Interviewer: The target is the putative transcriptional regulator MerR: MTPPTDDLTLDELCQDATRLLQKHGLLDAQTDGRVSDAPDARTVRYYTTMGLVDRPRIVDREARYGWRQVLQVLTIKALQHQGRPLLQIQKLLYGRSEAELESVLRGVTERPQQRRPAVKTVTVREVVLEPGLRLLVEDGFAASDADSLVARFRAAVAALSASNGGSPS

The starting binder is this nanobody, with residues numbered sequentially along each chain: EVQLVESGGGLVQPGGSLRLSCTASGMRRPNSDMGWYRQAPGNQRELAATIDVLGFAEYADSVKGRFTISRDKNTVYLQMNSLKPEDTAVYYCHLELFLSLTRSENYWGQGTQVTVSS

The two are predicted to dock like this:
């Protein structure tokens, strides 16, 4: 028996939607410290009130969301990114299936011309361990085996010390 | 418990075709990237192709135009055409399951041998 995939919390819905919107360039960049237009819990609840996003299931007094609601949020944000007002978006999305929502998303997210992969970008967090030593961690990293990771880190530090030191005392 | 079931490898002559498939199960979140990495003897494992949950694909330059990745929910397919001896490698199904903006889990298949030889 396969567990259902429609068991997201509201925060998880917002995180999944935000990640996909960021990956596909559908969020406005912050330009002077203003807050991003990423979907947050208040915005999703507002969409639910307007009938743009399906109401969640209630399990043990908690709202639970699925892939359909993720698609609805993505499609709303993608159409807003094109400059469409919510009333128009509501009319466009009324009654659409998951397949139809996916089709709308593909139409909005397709690039005007094929992008050459000359530059690959990766989001990283930078941790300053001490002056002169920084750890760069790619977004979404999670160690699957902490002991193995610690062992590899110790080996790397030892290698860097031997290379940089040049003259052990 | 996440499981990846791979099929489709084998031996083929240069210019031939193979189709790999991989089905993922046991995920509790829908947002994931799936694809294949390959590793030839003596080399590091490298990306061949990947596809996200919305169907957007990326390819290594060495396989563009010859390989096509596609996805139906949790099953991913790699159609490999015009195979060359340098495509000989173990191909590993890969799943990256996104848990948050900053966390993901990575899962690997057992690998399947693809050998291109006359």
């Amino acid at each position: 028996m396969t567990p259902p995939t429609d068991d997201l919390t509201l925060d998880e819905l917002c995180q999944d939607a935000t990640r996909l919107l960021q990956k596909h360039g559908l969020l406005d960049a912050q330009t002077d410290g203003r807050v991003s237009d990423a979907p947050d819990a208040r915005t999703v609840r507002y969409y639910t009130t307007m009938g743009l996003v399906d109401r969640p299931r209630i399990v043990d007094r908690e709202a639970r969301y699925g892939w359909r609601q993720v698609l609805q949020v993505l499609t709303i944000k993608a159409l807003q990114h094109q400059g469409r007002p919510l009333l128009q978006i509501q009319k466009l999305l009324y009654g659409r299936s998951e397949a139809e929502l996916e089709s709308v998303l593909r139409g909005v997210t397709e690039r005007p011309q094929q992008r050459r992969p000359a530059v690959k970008t990766v989001t990283v967090r930078e941790v300053v361990l001490e002056p002169g030593l920084r750890l760069l961690v790619e977004d979404g990293f999670a160690a699957s085996d902490a002991d193995s990771l610690v062992a590899r880190f110790r080996a790397a530090v030892a290698a860097l010390s031997a290379s940089n030191g040049g003259s052990p005392s | 418990e996440v499981q990846l079931v791979e099929s489709g490898g084998g031996l083929v002559q240069p210019g031939g075709s193979l189709r790999l498939s991989c089905t993922a199960s046991g995920m509790r979140r829908p947002n994931s990237d799936m694809g294949w990495y390959r590793q030839a003897p003596g080399n590091q494992r490298e990306l061949a192709a990947t596809i996200d949950v919305l169907g957007f694909a990326e390819y290594a330059d060495s396989v563009k135009g010859r390989f096509t990745i596609s996805r139906d929910k949790n099953t991913v397919y790699l159609q490999m055409n015009s195979l060359k001896p340098e495509d000989t490698a173990v191909y590993y199904c890969h799943l990256e399951l996104f848990l948050s903006l900053t966390r993901s889990e990575n899962y690997w298949g057992q690998g399947t041998q693809v050998t291109v030889s006359s």

Designer: Every structure and outcome here is a computed prediction, not an experimental measurement.

Interviewer: Does Asn31Gln, in the binder's CDR1 loop, weaken the interaction with the target?

Designer: No, the predicted interaction is essentially unaffected. Asn31 rests against the target's Asp16 and Leu20. The longer glutamine keeps Leu20, reaches Arg19, and hydrogen bonds to both Arg19 and the Asp16 backbone. Losses elsewhere, including the salt bridge from binder Arg29 to target Glu12, may offset those gains. The starting design remains the parent sequence, the one on which the next step builds.

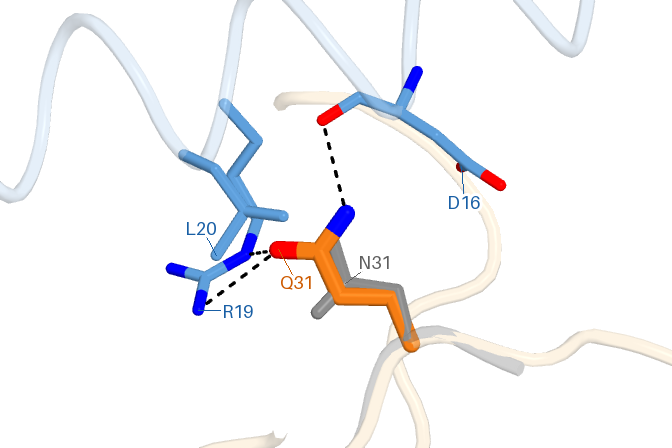
Asn31Gln is shown with the old side chain in gray, the new one in orange, and target Asp16, Arg19 and Leu20 in blue. Each close-up shows one of several predicted models, with close polar atoms joined by dashes; the description keeps to bonds found in a majority of the models.

Interviewer: Does Leu54Asn, in CDR2, make this binder stickier?

Designer: No, it is predicted to be far less sticky. Leu54 sits against a hydrophobic patch formed by the target's Leu20, Trp67 and Leu74, all on helices. With asparagine, the binder has no reliable placement. A polar amide probably pays a price for leaving water that these greasy neighbors cannot repay, and leucine stays.

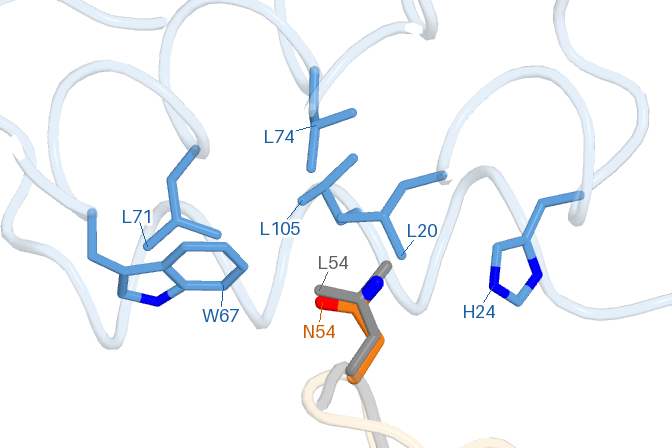
Leu54Asn is laid onto the parent sequence's pose, near target Leu20, Trp67 and Leu74.

Interviewer: Does Phe56Leu, also in CDR2, tend to improve or spoil binding?

Designer: It tends to improve predicted binding. Phenylalanine touches the target's His24 and Thr109, whereas leucine lies against Lys23 and His24. The binder's Leu54 also gains contact with that histidine. The smaller side chain may let the loop settle more snugly against this helix. Phe56Leu joins the parent sequence.

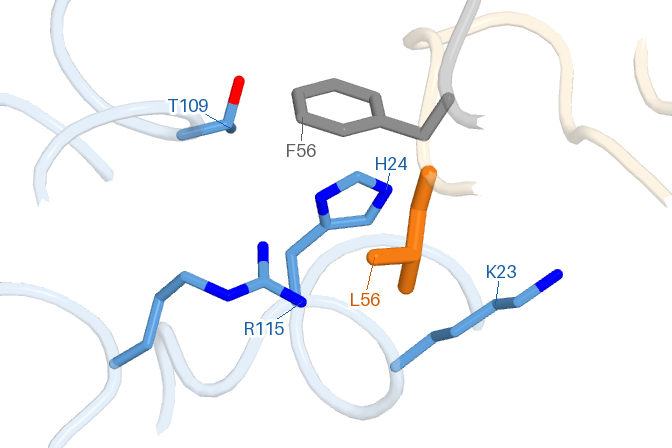
Phe56Leu is shown with target Lys23, His24 and Thr109.

Interviewer: Does Leu54Phe weaken the interaction?

Designer: Yes, it greatly weakens the modelled interaction. Leu54 now nestles among the target's Leu20, His24, Leu74 and Leu105, and the phenylalanine variant yields no trustworthy arrangement of the complex. Since phenylalanine is also hydrophobic, I infer that size and shape matter here too: a rigid ring may not fit where a branched chain does. Leucine is kept.

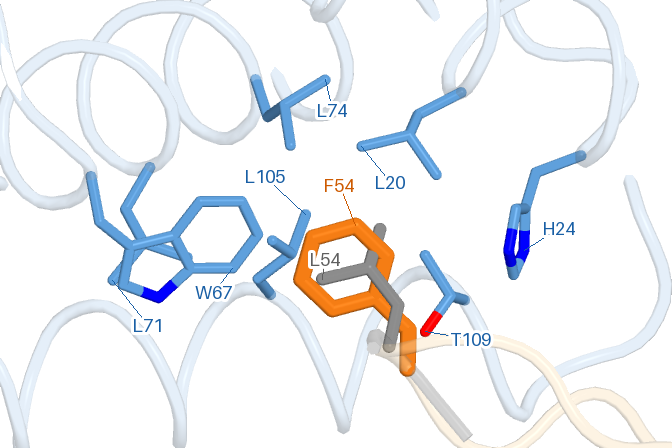
Leu54Phe is shown among target Leu20, His24, Trp67, Leu74 and Leu105.

Interviewer: Does Leu101Trp, in CDR3, make the binder stickier?

Designer: No, it is computed to be less sticky, so it is set aside. Leucine and tryptophan both lie against the target's Gln15, Thr18 and Arg19, so the contacts don't explain the drop. The much larger side chain finds no new partner on this polar stretch of helix.

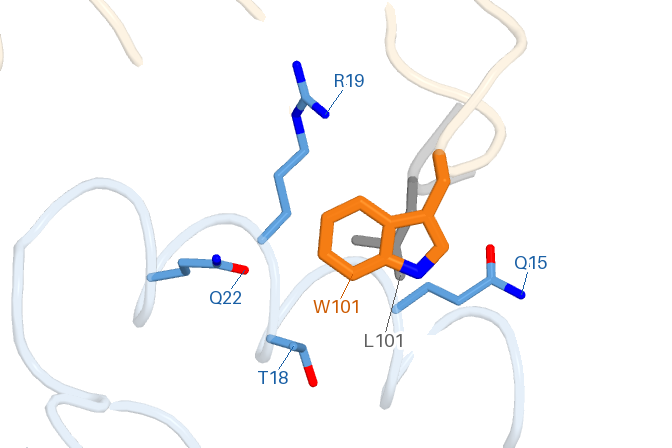
Leu101Trp is shown beside target Gln15, Thr18 and Arg19.

Interviewer: Would you expect Pro30Tyr, in CDR1, to improve or spoil binding?

Designer: It is expected to improve it. Proline touches the target's Leu8 and Trp67, while tyrosine keeps Trp67 and reaches Pro4 in the target's N-terminal loop. Nearby, binder Arg28 gains a salt bridge to target Asp7, and binder Asn31 a hydrogen bond to target Asp16. The benefit could come from the broad aromatic ring, from freeing the backbone of proline's constraint, or from both. The parent sequence now carries Pro30Tyr/Phe56Leu.

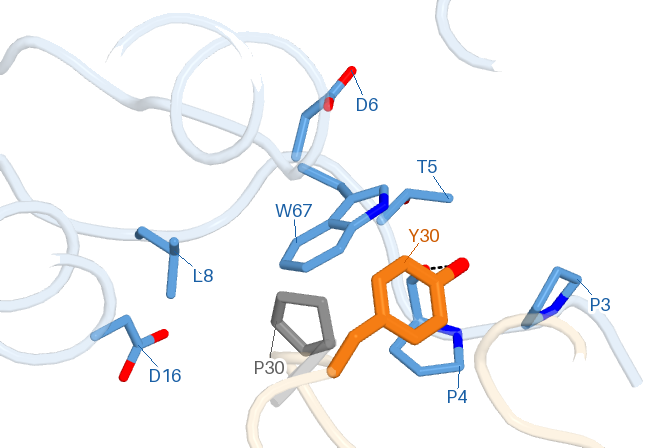
Pro30Tyr is shown with target Pro4, Thr5, Leu8 and Trp67.

Interviewer: Does Leu54Asp weaken the interaction?

Designer: Yes, the predicted interaction is far weaker, and the substitution is dropped. Leucine contacts the target's Leu20, His24, Trp67, Leu74 and Leu105, but with aspartate no dependable binding position emerges. Burying a negative charge in such largely nonpolar surroundings is probably very costly.

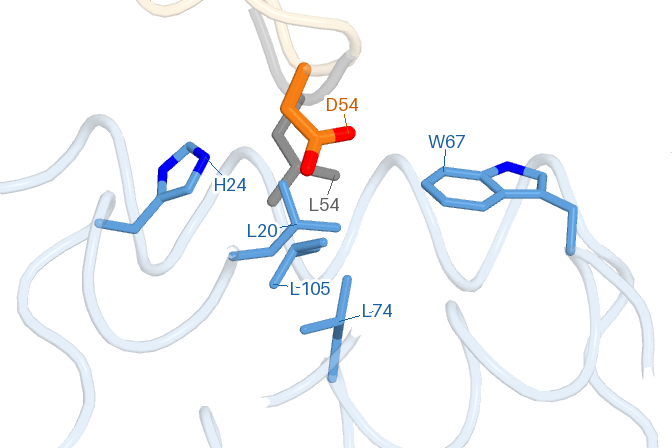
Leu54Asp is shown among target Leu20, His24, Trp67, Leu74 and Leu105.

Interviewer: Is the binder any stickier with Leu101Phe?

Designer: No, it is modelled as about equally sticky. In the parent sequence, leucine touches the target's Thr18 and Arg19. Phenylalanine leans on Gln15 and Thr18, and the binder's backbone at positions 100 and 101 hydrogen bonds to target Arg19. However, binder Arg28 loses its salt bridge to target Asp7, and binder Leu54 slips away from target Trp67. This looks like an even trade, and Leu101 stays.

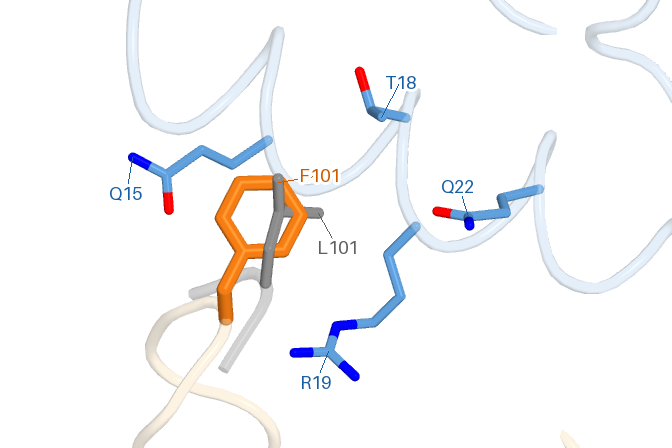
Leu101Phe is shown beside target Gln15, Thr18 and Arg19.

Interviewer: Does Arg28Asn, in CDR1, tend to improve or spoil binding?

Designer: It tends to improve computed binding. Arginine forms a salt bridge with the target's Asp7 and a hydrogen bond to its backbone. Asparagine keeps only the backbone bond, and binder Tyr30 leaves target Pro4. In return, binder Asn31 hydrogen bonds to target Arg19, and the backbone of binder Leu101 to target Gln15. The shorter side chain may let the loops sit better along the helix, outweighing the lost charge pair. The parent sequence becomes Arg28Asn/Pro30Tyr/Phe56Leu.

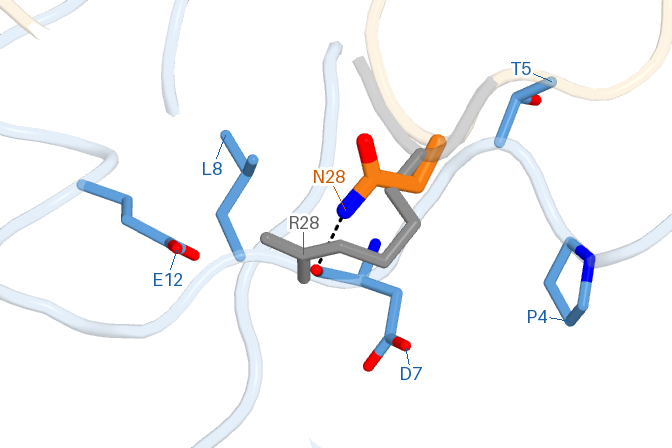
Arg28Asn is shown with target Pro4, Thr5, Asp7 and Leu8.

Interviewer: Does Asp52Phe, in CDR2, weaken the interaction?

Designer: Yes, it is predicted to weaken it severely. Asp52 lies against the target's Lys23, forms a salt bridge with it and hydrogen bonds to His24. The phenylalanine variant cannot be placed with any certainty. Its ring can supply neither polar bond and may also crowd the helix, so aspartate stays.

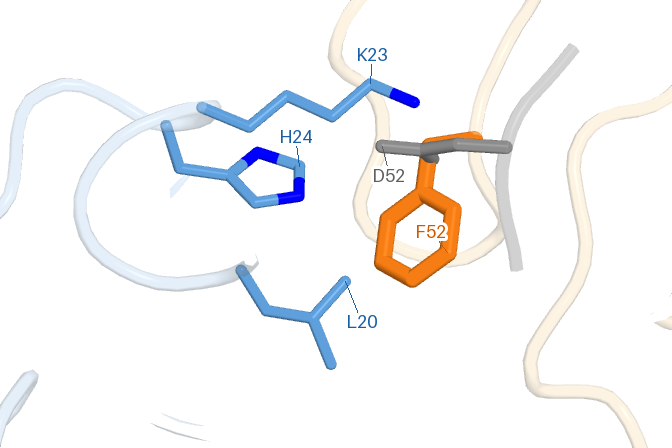
Asp52Phe is shown with target Leu20, Lys23 and His24.

Interviewer: Does Asp33Asn, in CDR1, make the binder stickier?

Designer: No, the prediction is that it becomes less sticky. Asparagine has nearly the shape of aspartate but no charge, so the salt bridge to the target's Lys23 becomes a hydrogen bond. Target Arg19 also trades its bond with binder Asn31 for bonds to the CDR3 backbone. The result suggests that the negative charge itself helps beside this lysine, and Asp33 is retained.

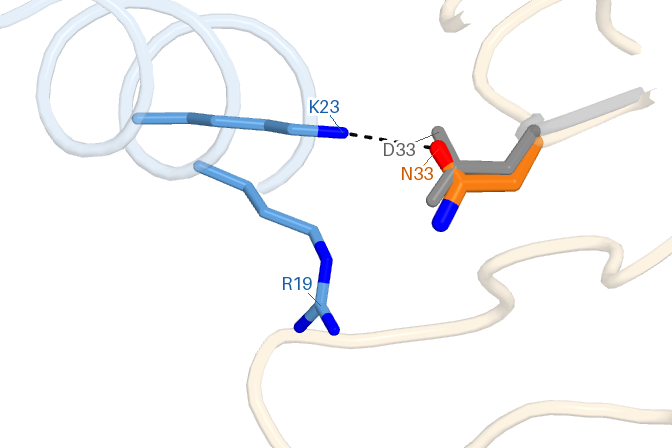
Asp33Asn is shown with target Arg19 and Lys23.

Interviewer: Can you tell me whether Leu54Gln improves or spoils binding?

Designer: It badly spoils predicted binding and is not carried forward. Leucine fits against the target's Leu20, His24, Trp67 and Leu74, whereas glutamine leaves the complex without a convincing arrangement. Glutamine is longer than asparagine and, unlike aspartate, uncharged, yet it fares similarly. Polarity is the likely problem they share.

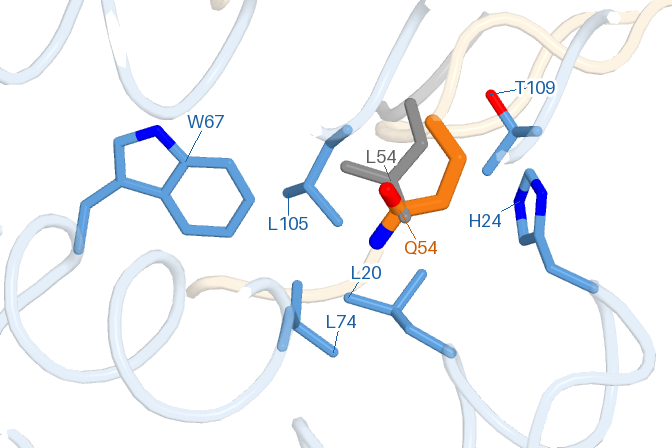
Leu54Gln is laid onto the parent sequence's pose, near target Leu20, His24, Trp67 and Leu74.

Interviewer: Does Asp52Pro weaken the interaction?

Designer: Yes, it weakens the modelled interaction. Proline still touches the target's Lys23, but lacks aspartate's salt bridge to it and hydrogen bond to His24. The effects spread, as binder Asp33 loses its own bridge to that lysine, and binder Val53 and Leu54 come away from target Leu20. New bonds, including those from CDR1 to target Glu12, apparently cannot compensate. The parent sequence is unchanged.

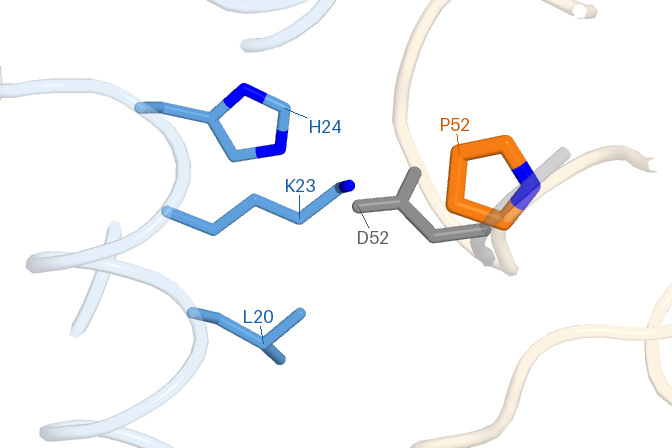
Asp52Pro is shown with target Leu20, Lys23 and His24.

Interviewer: Does Arg29Ile, in CDR1, make the binder stickier?

Designer: No, it is expected to be far less sticky. Arg29 rests on the target's Leu8 and forms a salt bridge with Asp16, while isoleucine makes no lasting contact. The binder's Asn28, Tyr30 and Asn31 also lose their hold on target Asp7, Thr5 and Leu20, respectively. Arginine's reach and charge seem to anchor this whole stretch of the loop, and it stays.

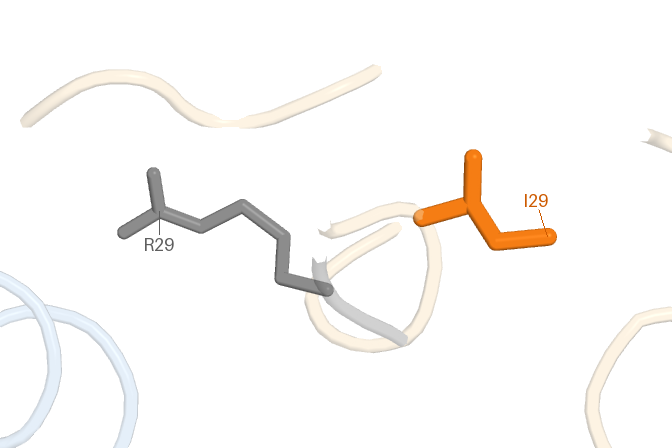
Arg29Ile is shown with the earlier binder laid onto the variant's pose.

Interviewer: Does Tyr30Pro, which restores the starting residue, improve or spoil binding?

Designer: It spoils computed binding by a large margin. Proline keeps tyrosine's contacts with the target's Thr5 and Trp67 and even adds Leu8. But binder Asn28 loses its hydrogen bond to the backbone of target Asp7, and binder Asn31 its bonds to target Asp16 and Arg19. Together with the earlier step at this position, that suggests tyrosine helps partly by letting its neighbors line up with their partners. Tyr30 is kept.

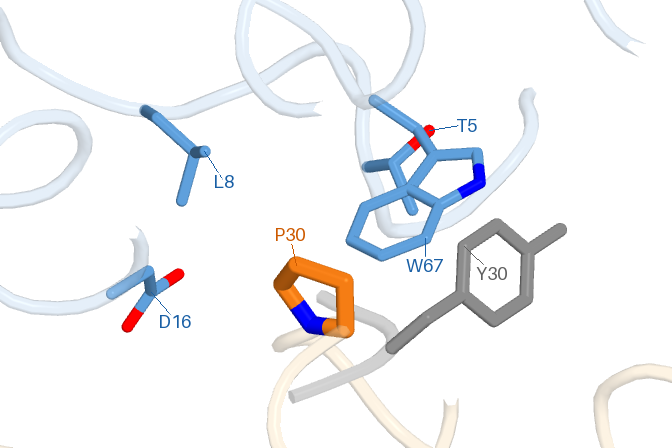
Tyr30Pro is shown with target Thr5, Leu8, Asp16 and Trp67.

Interviewer: Does Asp52Tyr weaken the interaction?

Designer: Yes, the predicted interaction is much weaker. Aspartate bonds to the target's Lys23 and His24, while the tyrosine variant has no credible docked position. Despite its hydroxyl, tyrosine fares like phenylalanine. Every replacement tried here removes the charge, and bulk may explain why the aromatic ones do more harm than proline. Asp52 remains.

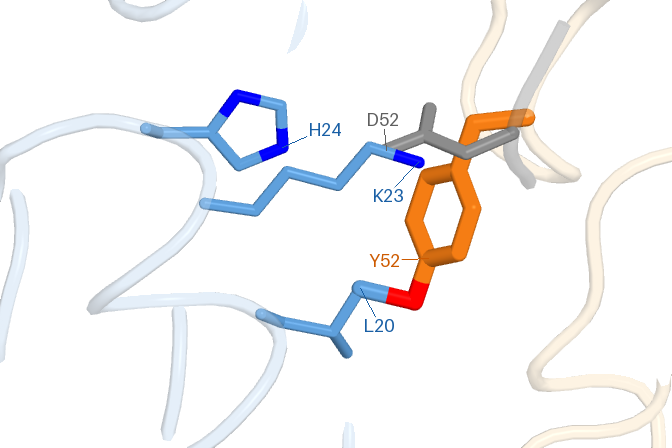
Asp52Tyr is shown with target Leu20, Lys23 and His24.

Interviewer: Does Asn31Val make the binder stickier?

Designer: No, it is predicted to be about equally sticky, so the parent sequence stands. Valine still lies against the target's Asp16 and Leu20, but gives up asparagine's hydrogen bonds to Asp16 and Arg19. That arginine bonds instead to the backbone of binder Ser100 and Leu101, which may make up the difference. As with glutamine, asparagine's particular bonds appear replaceable.

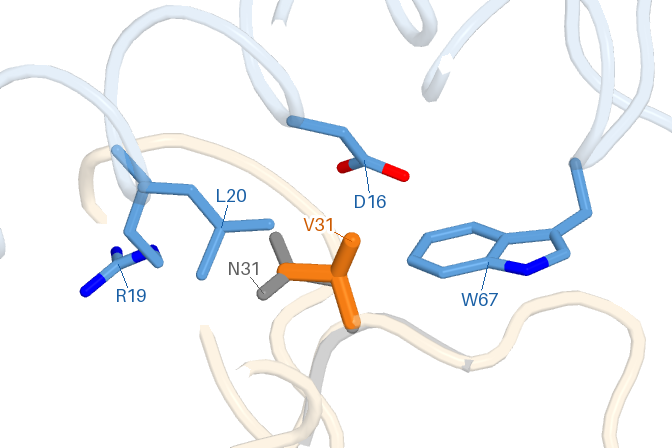
Asn31Val is shown with target Asp16, Arg19, Leu20 and Trp67.

Interviewer: Which design comes out best overall?

Designer: The one carrying Arg28Asn/Pro30Tyr/Phe56Leu is predicted to bind far better than the starting design, although confidence in its modelled interface is only moderate. Its sequence is: EVQLVESGGGLVQPGGSLRLSCTASGMNRYNSDMGWYRQAPGNQRELAATIDVLGLAEYADSVKGRFTISRDKNTVYLQMNSLKPEDTAVYYCHLELFLSLTRSENYWGQGTQVTVSS

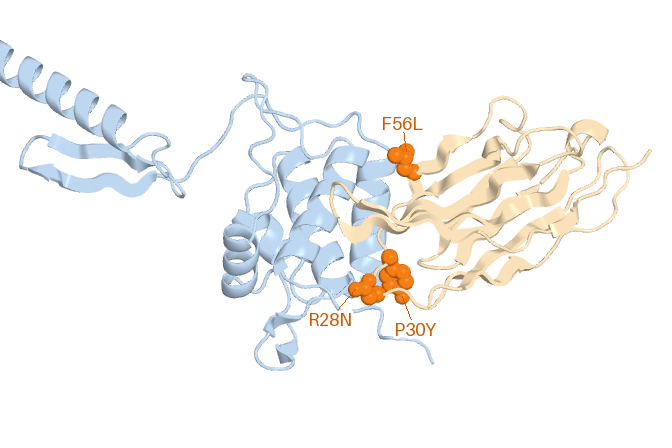
The whole final complex is shown with the target in pale blue, the binder in pale orange, and side chains that differ from the start as orange spheres.

Interviewer: What does this target want from a binder?

Designer: The predictions favor a well-fitted hydrophobic contact flanked by charge pairs. The binder's Leu54, with Val53 beside it, covers the patch around target Leu20, Trp67 and Leu74. Aspartates at binder positions 33 and 52 pair with target Lys23, and arginine at binder position 29 pairs with target Asp16.

Around that core, they favor asparagine at binder position 28, tyrosine at 30 and leucine at 56. There is more freedom at position 31, where glutamine or valine serves about as well as asparagine, and at 101, where phenylalanine can stand in for leucine.

They argue against polar, acidic or aromatic replacements for the binder's Leu54, against removing the charges at 29, 33 or 52, and against proline at 30 or tryptophan at 101.